The target was DNA-directed RNA polymerase subunit omega from Helicobacter pylori.

Target sequence: MKKERTESLVAQALKNIGNDRYMLDNLVFARVKQLNAGAKTLVNMDPKRHKLVDIAIREIAEGKIDIDRIDERN

Starting antibody Fv, with each chain numbered sequentially: VH: QITLKESGPTLVKPTQTLTLTCSFSGFSPDLLGVLDGWIRQPPGKALEWLALIYSNGEKFHTTSLKTRLTISKDTSKNQVVLTMTNMDPVDTATYYCARHHYDLDDGLHTMGIWGQGTTVTVSS VL: ELVLTQPPSVSAAPGQKVTISCSGSSSNFDRYLISWYQQLPGTAPKLLIYDNDERPSGIPDRFSGSKSGTSATLGITGLQTGDEADYYCGTFDYSSVSVVFGGGTELTVL

The predicted pose of the binder on its target:
Amino acid sequence: MKKERTESLVAQALKNIGNDRYMLDNLVFARVKQLNAGAKTLVNMDPKRHKLVDIAIREIAEGKIDIDRIDERN
Amino acid sequence: QITLKESGPTLVKPTQTLTLTCSFSGFSPDLLGVLDGWIRQPPGKALEWLALIYSNGEKFHTTSLKTRLTISKDTSKNQVVLTMTNMDPVDTATYYCARHHYDLDDGLHTMGIWGQGTTVTVSS
Amino acid sequence: ELVLTQPPSVSAAPGQKVTISCSGSSSNFDRYLISWYQQLPGTAPKLLIYDNDERPSGIPDRFSGSKSGTSATLGITGLQTGDEADYYCGTFDYSSVSVVFGGGTELTVL
């Protein structure tokens, strides 16, 4: 299956955060840093078999990421 | 397609401050996680990463040179500027700017786009 | 603090295959996405491979990448004299927001 699902996932991720590309960029970057530090995935994707950016985008597209929660840095 | 070009002095004296500018031209839709940065290469030696700046203005520097480096961004001019203080002959190198980004159709491009480089000689 | 280690040089004859290794110092090497760069004499580095094994548009399929364990490998088949260059592996470290390069490998085509 081609990455038509990547474009659809990005479109859905944008929709979930109000079509703000700047916000999407920041959210993906912040979430990838959390995943790299060992955070558990919120989707059924193993970080050893999937790119962290792809996991983050899917998490946002599936509505699993709360903007307030991603910003929880102590 | 984006192209990058470095500009700045080719000769500086020890203790002087080097200022280099990376100018971006062209079109780049659908990029995420854009970090623009600088890498240098002394003659005959390996690549050494220096600094990155994120689209939101956050800055990151190699630890060993952190106190000497400043990176900044002028979005109105599509430029990224590197400043390096207290230059020494060991800093003689070719300086490159490069872009790290996530391409929505293609994936993660770590330093996927490079400028042609500018050679800086530090000599008395 | 990730260190990427490459052999300083490799050589092979035209038409043959060569591989260049890139070994990581971290037990978490499997989390890093390895890129490969070609630097022809007197030129800037150019991306050959990203995401461990993907080729940018315009890179011929005789260049390939793979990663296993604590090592990544660039493969070049059908070697041409124009492939003589320095080759670097590199990666992006999200934890420190930094770029790490290997020491580079000089390929000679004999």

All structures and outcomes here were predicted by a model rather than measured, and real binding may differ.

## Round 1: heavy Tyr102

The first substitution, with the starting design as the baseline, was heavy Tyr102→Asp in CDR-H3. The tyrosine had rested against target Val53 and Ile57 and hydrogen-bonded to target Asp54. The modelled interface deteriorated. The variant could not be placed reliably, but aspartate probably gave up the hydrophobic contact while bringing a negative charge near target Asp54.

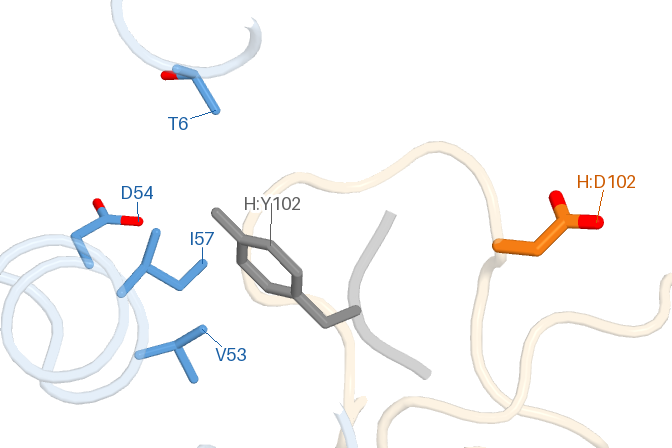
Heavy Tyr102→Asp laid onto the baseline pose, with the old side chain in gray, the new one in orange, and target Thr6, Val53, Asp54 and Ile57 in blue. In every panel, a dashed line is a polar contact in that particular model; the text follows the consensus of the predictions, so the two can differ.

## Round 2: heavy Tyr54, light Asp51

Heavy Tyr54→Glu in CDR-H2 was paired with light Asp51→Trp in CDR-L2. The tyrosine had touched target Phe29 and hydrogen-bonded to the side chain and backbone of target Asp25, while the aspartate had formed a salt bridge with target Lys51. Predicted binding was weaker. No dependable pose emerged, and either an acid near target Asp25 or the loss of the salt bridge could have been responsible.

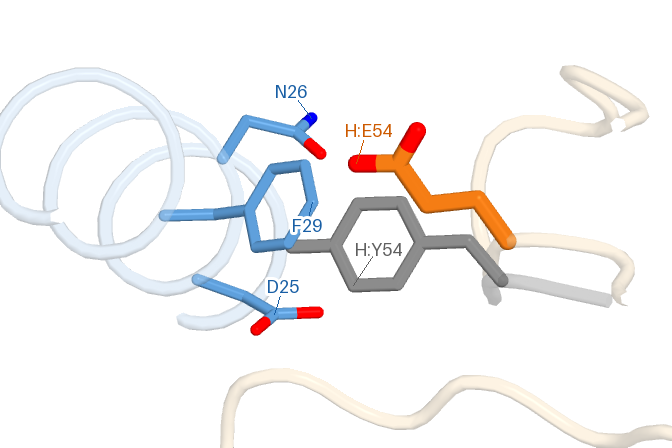
Heavy Tyr54→Glu with target Asp25, Asn26 and Phe29.

## Round 3: heavy Tyr54, light Val97

Heavy Tyr54→Phe removed the hydroxyl from the ring beside target Asp25, and light Val97→Ile enlarged a CDR-L3 residue that had touched target Phe29. The pair was predicted to be damaging. Its placement was uncertain, so lost hydrogen bonds and crowding near target Phe29 both remained possible causes.

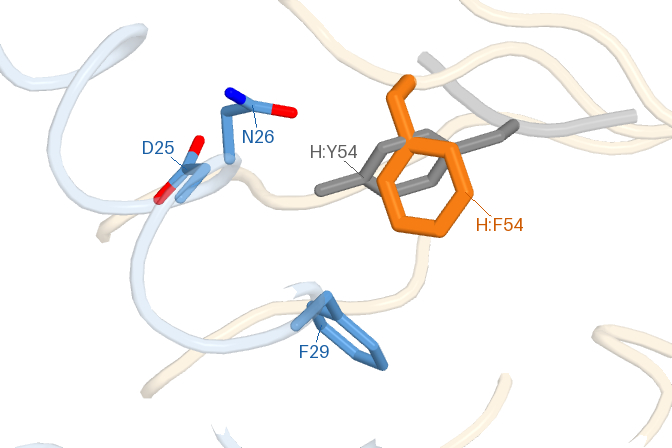
Heavy Tyr54→Phe with target Asp25, Asn26 and Phe29.

## Round 4: heavy Leu32, light Arg31

This round combined heavy Leu32→Ile in CDR-H1 with light Arg31→Lys in CDR-L1. The leucine had lain against target Leu24 and Asp25, and the arginine had hydrogen-bonded to the backbone of target Asn36. The result was a predicted loss, with no trustworthy pose. Both substitutions kept their chemical class, which suggested that shape or reach mattered at one or both sites.

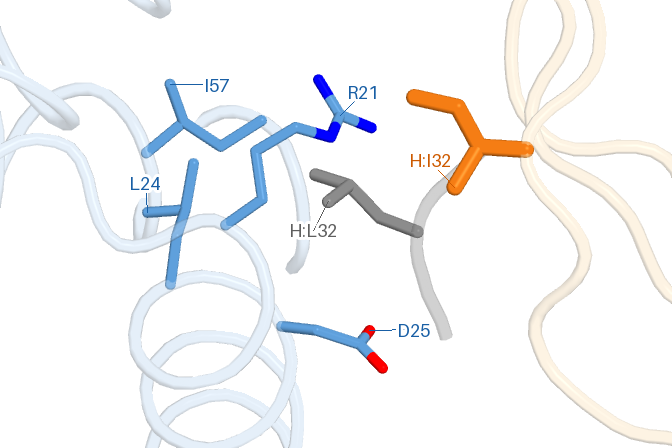
Heavy Leu32→Ile laid onto the baseline pose, with target Arg21, Leu24, Asp25 and Ile57.

## Round 5: light Asp51 and Ser95

Light Asp51→Lys reversed the charge that had paired with target Lys51, and light Ser95→Ala trimmed a CDR-L3 residue that had grazed target Asn36. The modelled interaction got weaker. New contacts could not be assigned. Repulsion between the lysines seemed the likelier cause, although neither substitution was tested alone.

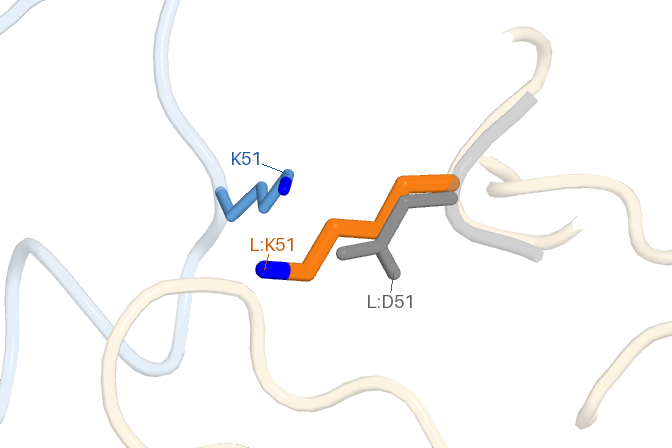
Light Asp51→Lys laid onto the baseline pose, with target Lys51.

## Round 6: heavy Leu32 and Val34

CDR-H1 received heavy Leu32→Asn and Val34→Leu. The old leucine had contacted target Leu24 and Asp25, whereas the valine had only brushed that aspartate. Together they brought a predicted loss, and the docking was unresolved. As in round 4, giving up the fit of heavy Leu32 may have contributed, but a second substitution again clouded the reading.

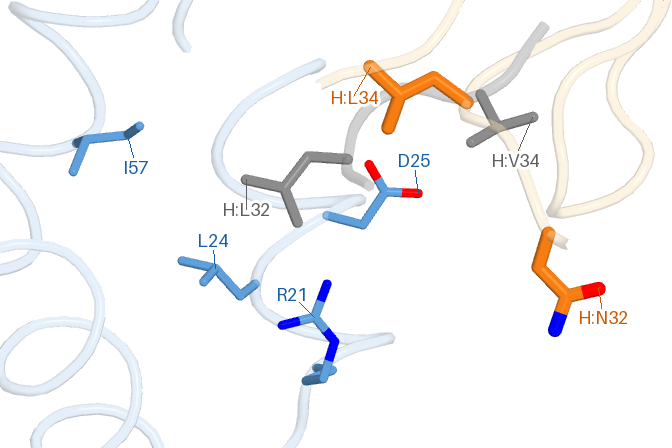
Heavy Leu32→Asn and Val34→Leu laid onto the baseline pose, with target Arg21, Leu24 and Asp25.

## Round 7: heavy Asp30 and Leu35

Heavy Asp30→Glu and Leu35→Phe enlarged two CDR-H1 residues. The aspartate had formed a salt bridge with target Arg21, and the leucine had leaned on target Phe29. Predicted binding was weaker than for the baseline. With no reliable structure to inspect, a poor fit of either larger side chain was only a guess.

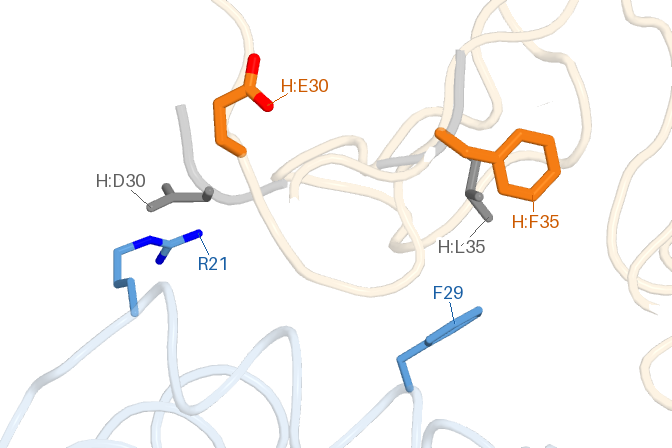
Heavy Asp30→Glu and Leu35→Phe laid onto the baseline pose, with target Arg21 and Phe29.

## Round 8: heavy Tyr102

Heavy Tyr102→Ser kept a hydroxyl but removed the ring that had covered target Val53 and Ile57. The modelled interface deteriorated, and the starting design remained the baseline. No pose was convincing. Since neutral serine and charged aspartate both fared worse, the loss of tyrosine's bulk and reach was the simplest shared explanation.

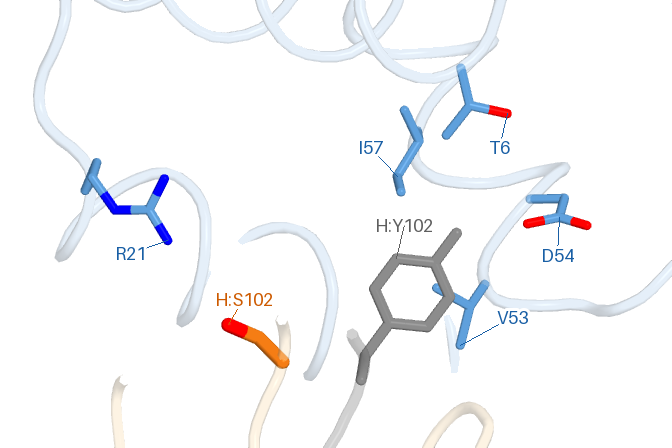
Heavy Tyr102→Ser laid onto the baseline pose, with target Val53, Asp54 and Ile57.

## Round 9: heavy Gly33

Heavy Gly33→Leu added a side chain in CDR-H1, where glycine had offered only a backbone hydrogen bond to target Asp25. The predicted gain was large, and this variant became the baseline.

Leucine kept the backbone bond and settled against target Val28, Phe29 and Val53. Nearby, heavy Asn56 gained a hydrogen bond to target Asn26, while heavy Ser55 lost its bond to target Asp25. The benefit probably came from burying a hydrophobic patch that glycine could not cover.

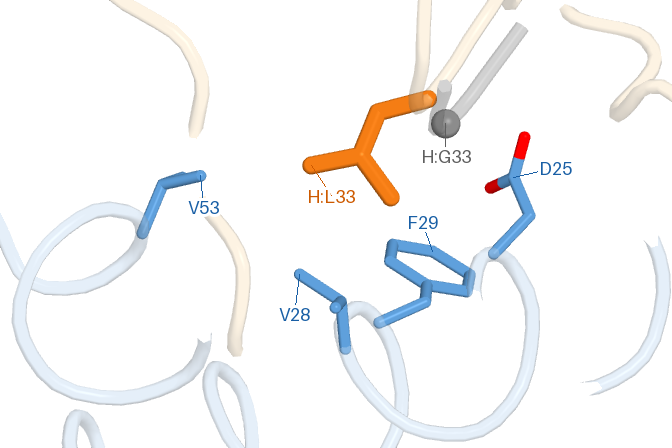
Heavy Gly33→Leu with target Asp25, Val28, Phe29 and Val53.

## Round 10: light Phe92

Light Phe92→Leu altered a CDR-L3 residue with no persistent target contact. It was predicted to be tolerated but brought no advantage, so it was not kept. Leucine also made no lasting contact, which probably explained the indifference, although heavy Phe60 now touched target Phe29.

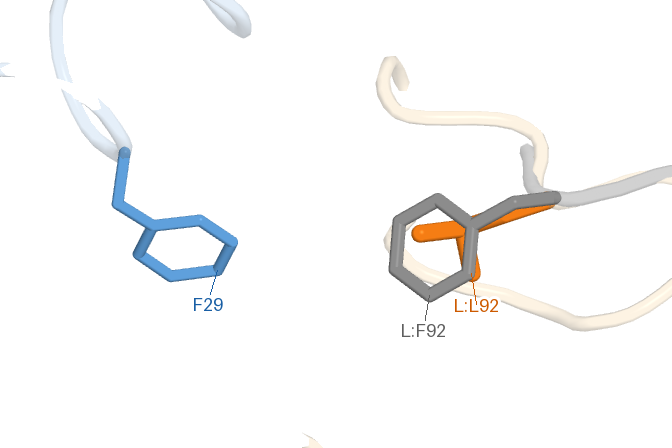
Light Phe92→Leu with target Phe29.

## Round 11: heavy Asp30 and Tyr102

Heavy Asp30→Lys accompanied heavy Tyr102→Phe. In this baseline the aspartate had only skimmed target Arg21, while the tyrosine still met target Val53 and Ile57 and hydrogen-bonded to target Asp54. The modelled interaction got much weaker.

The antibody adopted a different pose, with heavy Phe102 against target Asn26, Leu27 and Ala30, and heavy Lys30 just reaching target Ile67 and Asp68. The missing hydroxyl, a positive charge near target Arg21, or both may have disfavored the earlier arrangement.

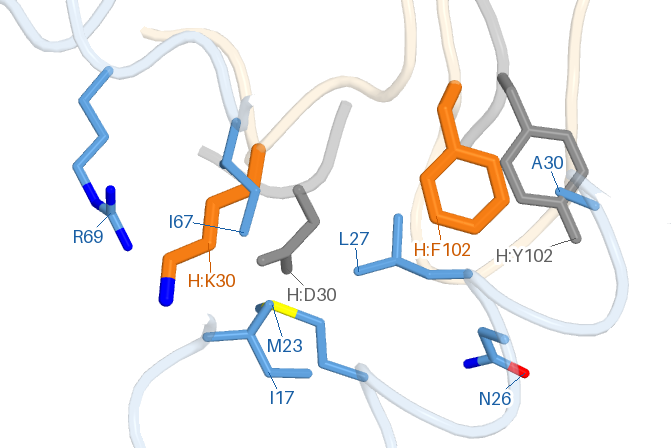
Heavy Tyr102→Phe and Asp30→Lys, with the old binder laid onto the new pose beside target Asn26, Leu27, Ala30 and Ile67.

## Round 12: heavy Tyr54

Heavy Tyr54→His replaced the ring that had hydrogen-bonded to target Asp25 and touched target Phe29. Predicted binding was essentially unchanged, and tyrosine stayed. Histidine contacted both residues and kept the bond to the aspartate's side chain, though not to its backbone. Heavy Ser55 also regained its bond to target Asp25. Another polar aromatic ring apparently could do much the same job.

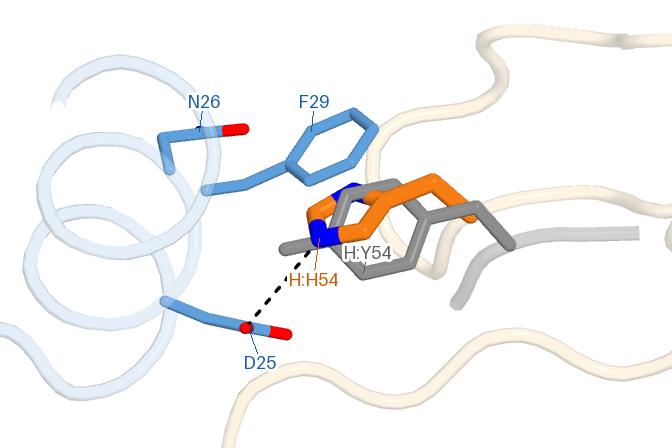
Heavy Tyr54→His with target Asp25, Asn26 and Phe29.

## Round 13: heavy Leu108 and His109

Heavy Leu108→Ala and His109→Glu changed neighboring CDR-H3 residues, neither of which had been in steady contact with the target. The modelled interface improved greatly, and both were carried into the baseline.

The new residues' own contacts were too faint to explain this: both grazed target Lys51, and the glutamate also brushed target Val53. Elsewhere, the backbone of heavy Gly107 gained a hydrogen bond to target Lys51, light Arg31 bonded to the backbone of target Leu35, and heavy Phe60 met target Phe29. The loop may have seated better, or the added negative charge may have suited the lysine, but neither substitution could be credited alone.

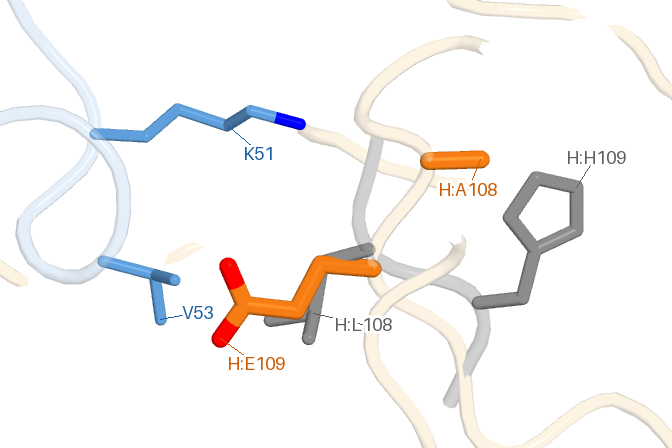
Heavy Leu108→Ala and His109→Glu with target Lys51 and Val53.

## Round 14: heavy Gly107

Heavy Gly107→Tyr put a large ring on the CDR-H3 residue whose backbone had bonded to target Lys51. There was neither a predicted gain nor a loss, and the baseline stood. Tyrosine preserved that bond, lay along target Lys3, Thr6 and Glu7, and hydrogen-bonded to the backbone of the last. Heavy Asp105 also no longer sat near the like charge of target Glu7. The contacts did not explain why this brought no benefit.

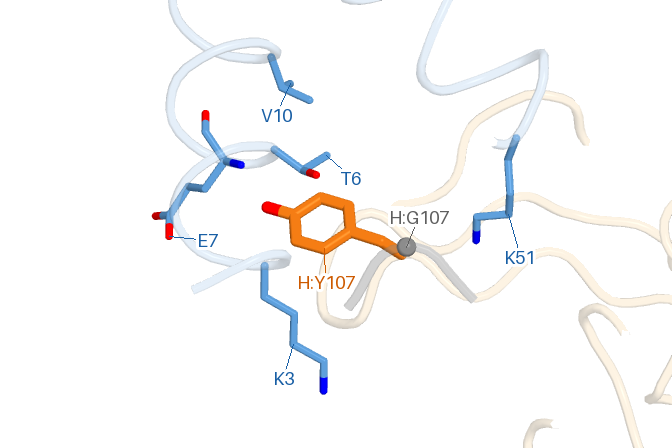
Heavy Gly107→Tyr with target Lys3, Thr6, Glu7, Val10 and Lys51.

## Round 15: heavy Phe60

Heavy Phe60→Tyr added a hydroxyl to a CDR-H2 ring that had rested on target Phe29. The modelled interaction held level, so phenylalanine was retained. Tyrosine kept the ring contact and hydrogen-bonded to target Lys33, while light Arg31 lost touch with target Leu52. A bond to a flexible lysine may have offered little over bonds to water.

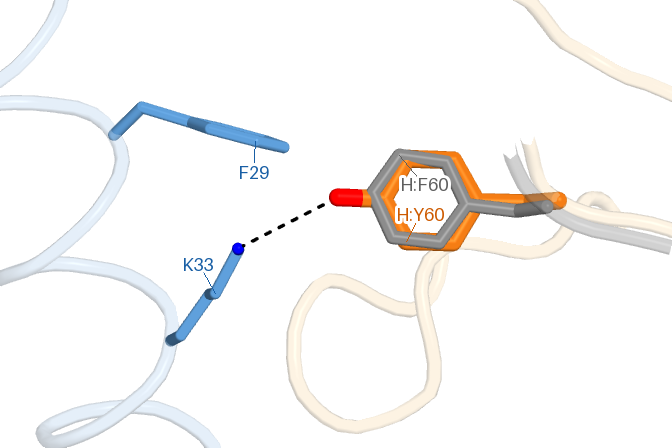
Heavy Phe60→Tyr with target Phe29 and Lys33.

## Round 16: heavy Gly107

Heavy Gly107→Ser placed a small polar group where glycine had bonded through its backbone to target Lys51. This was predicted to be tolerated, without displacing the baseline. Serine kept the bond and added one to target Thr6. Glycine, tyrosine and serine performed alike, suggesting that the side chain mattered little here.

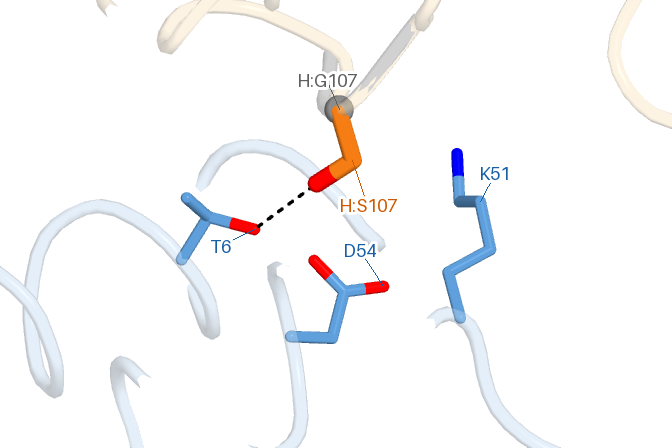
Heavy Gly107→Ser with target Thr6, Lys51 and Asp54.

## Round 17: light Asp30 and Tyr94

Light Asp30→Asn in CDR-L1 was combined with light Tyr94→Arg in CDR-L3. The aspartate had touched target Lys48, and the tyrosine had spanned target Phe29, Val32 and Asn36, its backbone hydrogen-bonding to that asparagine. Predicted binding was far weaker.

Light Asn30 made no stable contact, and light Arg94 reached only target Val32. Heavy Leu35 and Phe60 also came away from target Phe29, and heavy Asn56 lost its bond to target Asn26. Uncovering the phenylalanine was a plausible cause, though removing the acid near target Lys48 may have contributed.

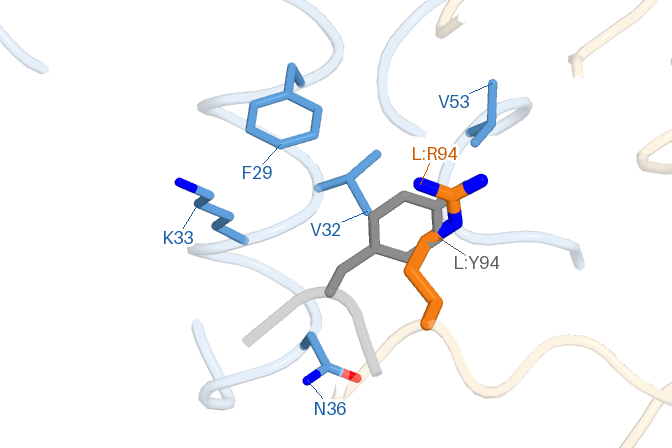
Light Tyr94→Arg with target Phe29, Val32, Lys33 and Asn36.

## Round 18: heavy Tyr54 and Ser55

Heavy Tyr54→Glu was made alongside heavy Ser55→Arg. The tyrosine had hydrogen-bonded to target Asp25 and lain against target Phe29, while the serine had made only glancing contact with the aspartate. The modelled interface deteriorated sharply, and neither substitution was kept.

Salt bridges appeared from heavy Glu54 to target Lys33, heavy Arg55 to target Asp25, and heavy Glu109 to target Lys51. However, the tyrosine's hydrogen bonds were gone, as were the contacts of heavy Asn56, heavy Phe60 and light Asp30 with target Asn26, Phe29 and Lys48, respectively. The charge pairs probably could not make up for these losses, a reading consistent with round 2.

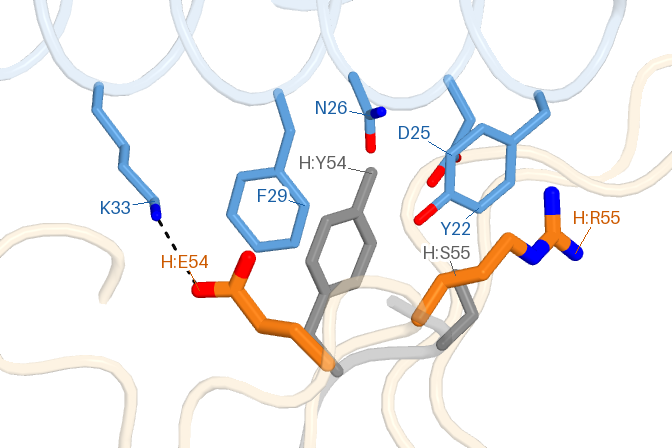
Heavy Tyr54→Glu and Ser55→Arg with target Tyr22, Asp25, Asn26, Phe29 and Lys33.

## What the predictions favored

The best design was the baseline from round 13, carrying heavy Gly33→Leu, Leu108→Ala and His109→Glu. Its predicted binding was far stronger than that of the starting design, and its interface was modelled with confidence.

Its sequence: VH: QITLKESGPTLVKPTQTLTLTCSFSGFSPDLLLVLDGWIRQPPGKALEWLALIYSNGEKFHTTSLKTRLTISKDTSKNQVVLTMTNMDPVDTATYYCARHHYDLDDGAETMGIWGQGTTVTVSS VL: ELVLTQPPSVSAAPGQKVTISCSGSSSNFDRYLISWYQQLPGTAPKLLIYDNDERPSGIPDRFSGSKSGTSATLGITGLQTGDEADYYCGTFDYSSVSVVFGGGTELTVL

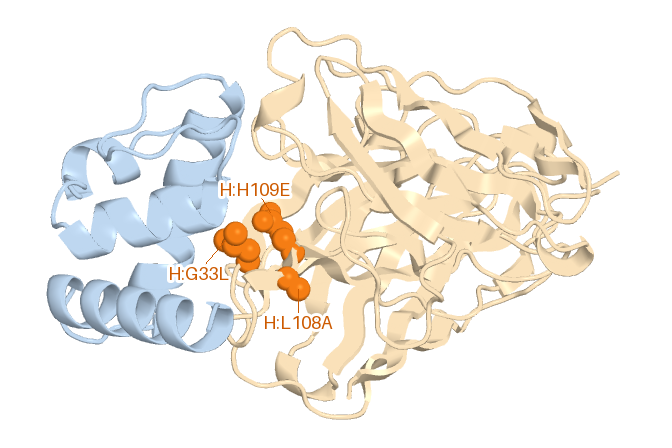
The whole complex, with the target in pale blue, the binder in pale orange and the side chains that differ from the start as orange spheres.

The predictions favored hydrophobic cover over target Val28, Phe29, Val32, Val53 and Ile57. Leucine at heavy 33 and tyrosine at heavy 102 had the clearest support, since both positions were tested alone. Heavy Leu35 and Phe60 and light Tyr94 and Val97 helped enclose target Phe29.

Around that patch, the preferred designs had a ring able to hydrogen-bond to target Asp25, either tyrosine or histidine, at heavy 54. Near target Lys51 they had aspartate at light 51 and the alanine and glutamate pair at heavy 108 and 109. Heavy 60, heavy 107 and light 92 accepted the alternatives tried without predicted benefit.

The predictions argued against small or acidic residues at heavy 102. Less certainly, because the substitutions came in pairs, they disfavored charged replacements for heavy Tyr54 or light Tyr94, removal of the hydroxyl from heavy Tyr54 or Tyr102, and replacement of heavy Asp30, heavy Leu32 or light Asp51. Extra hydrogen bonds and salt bridges did not by themselves ensure a predicted gain.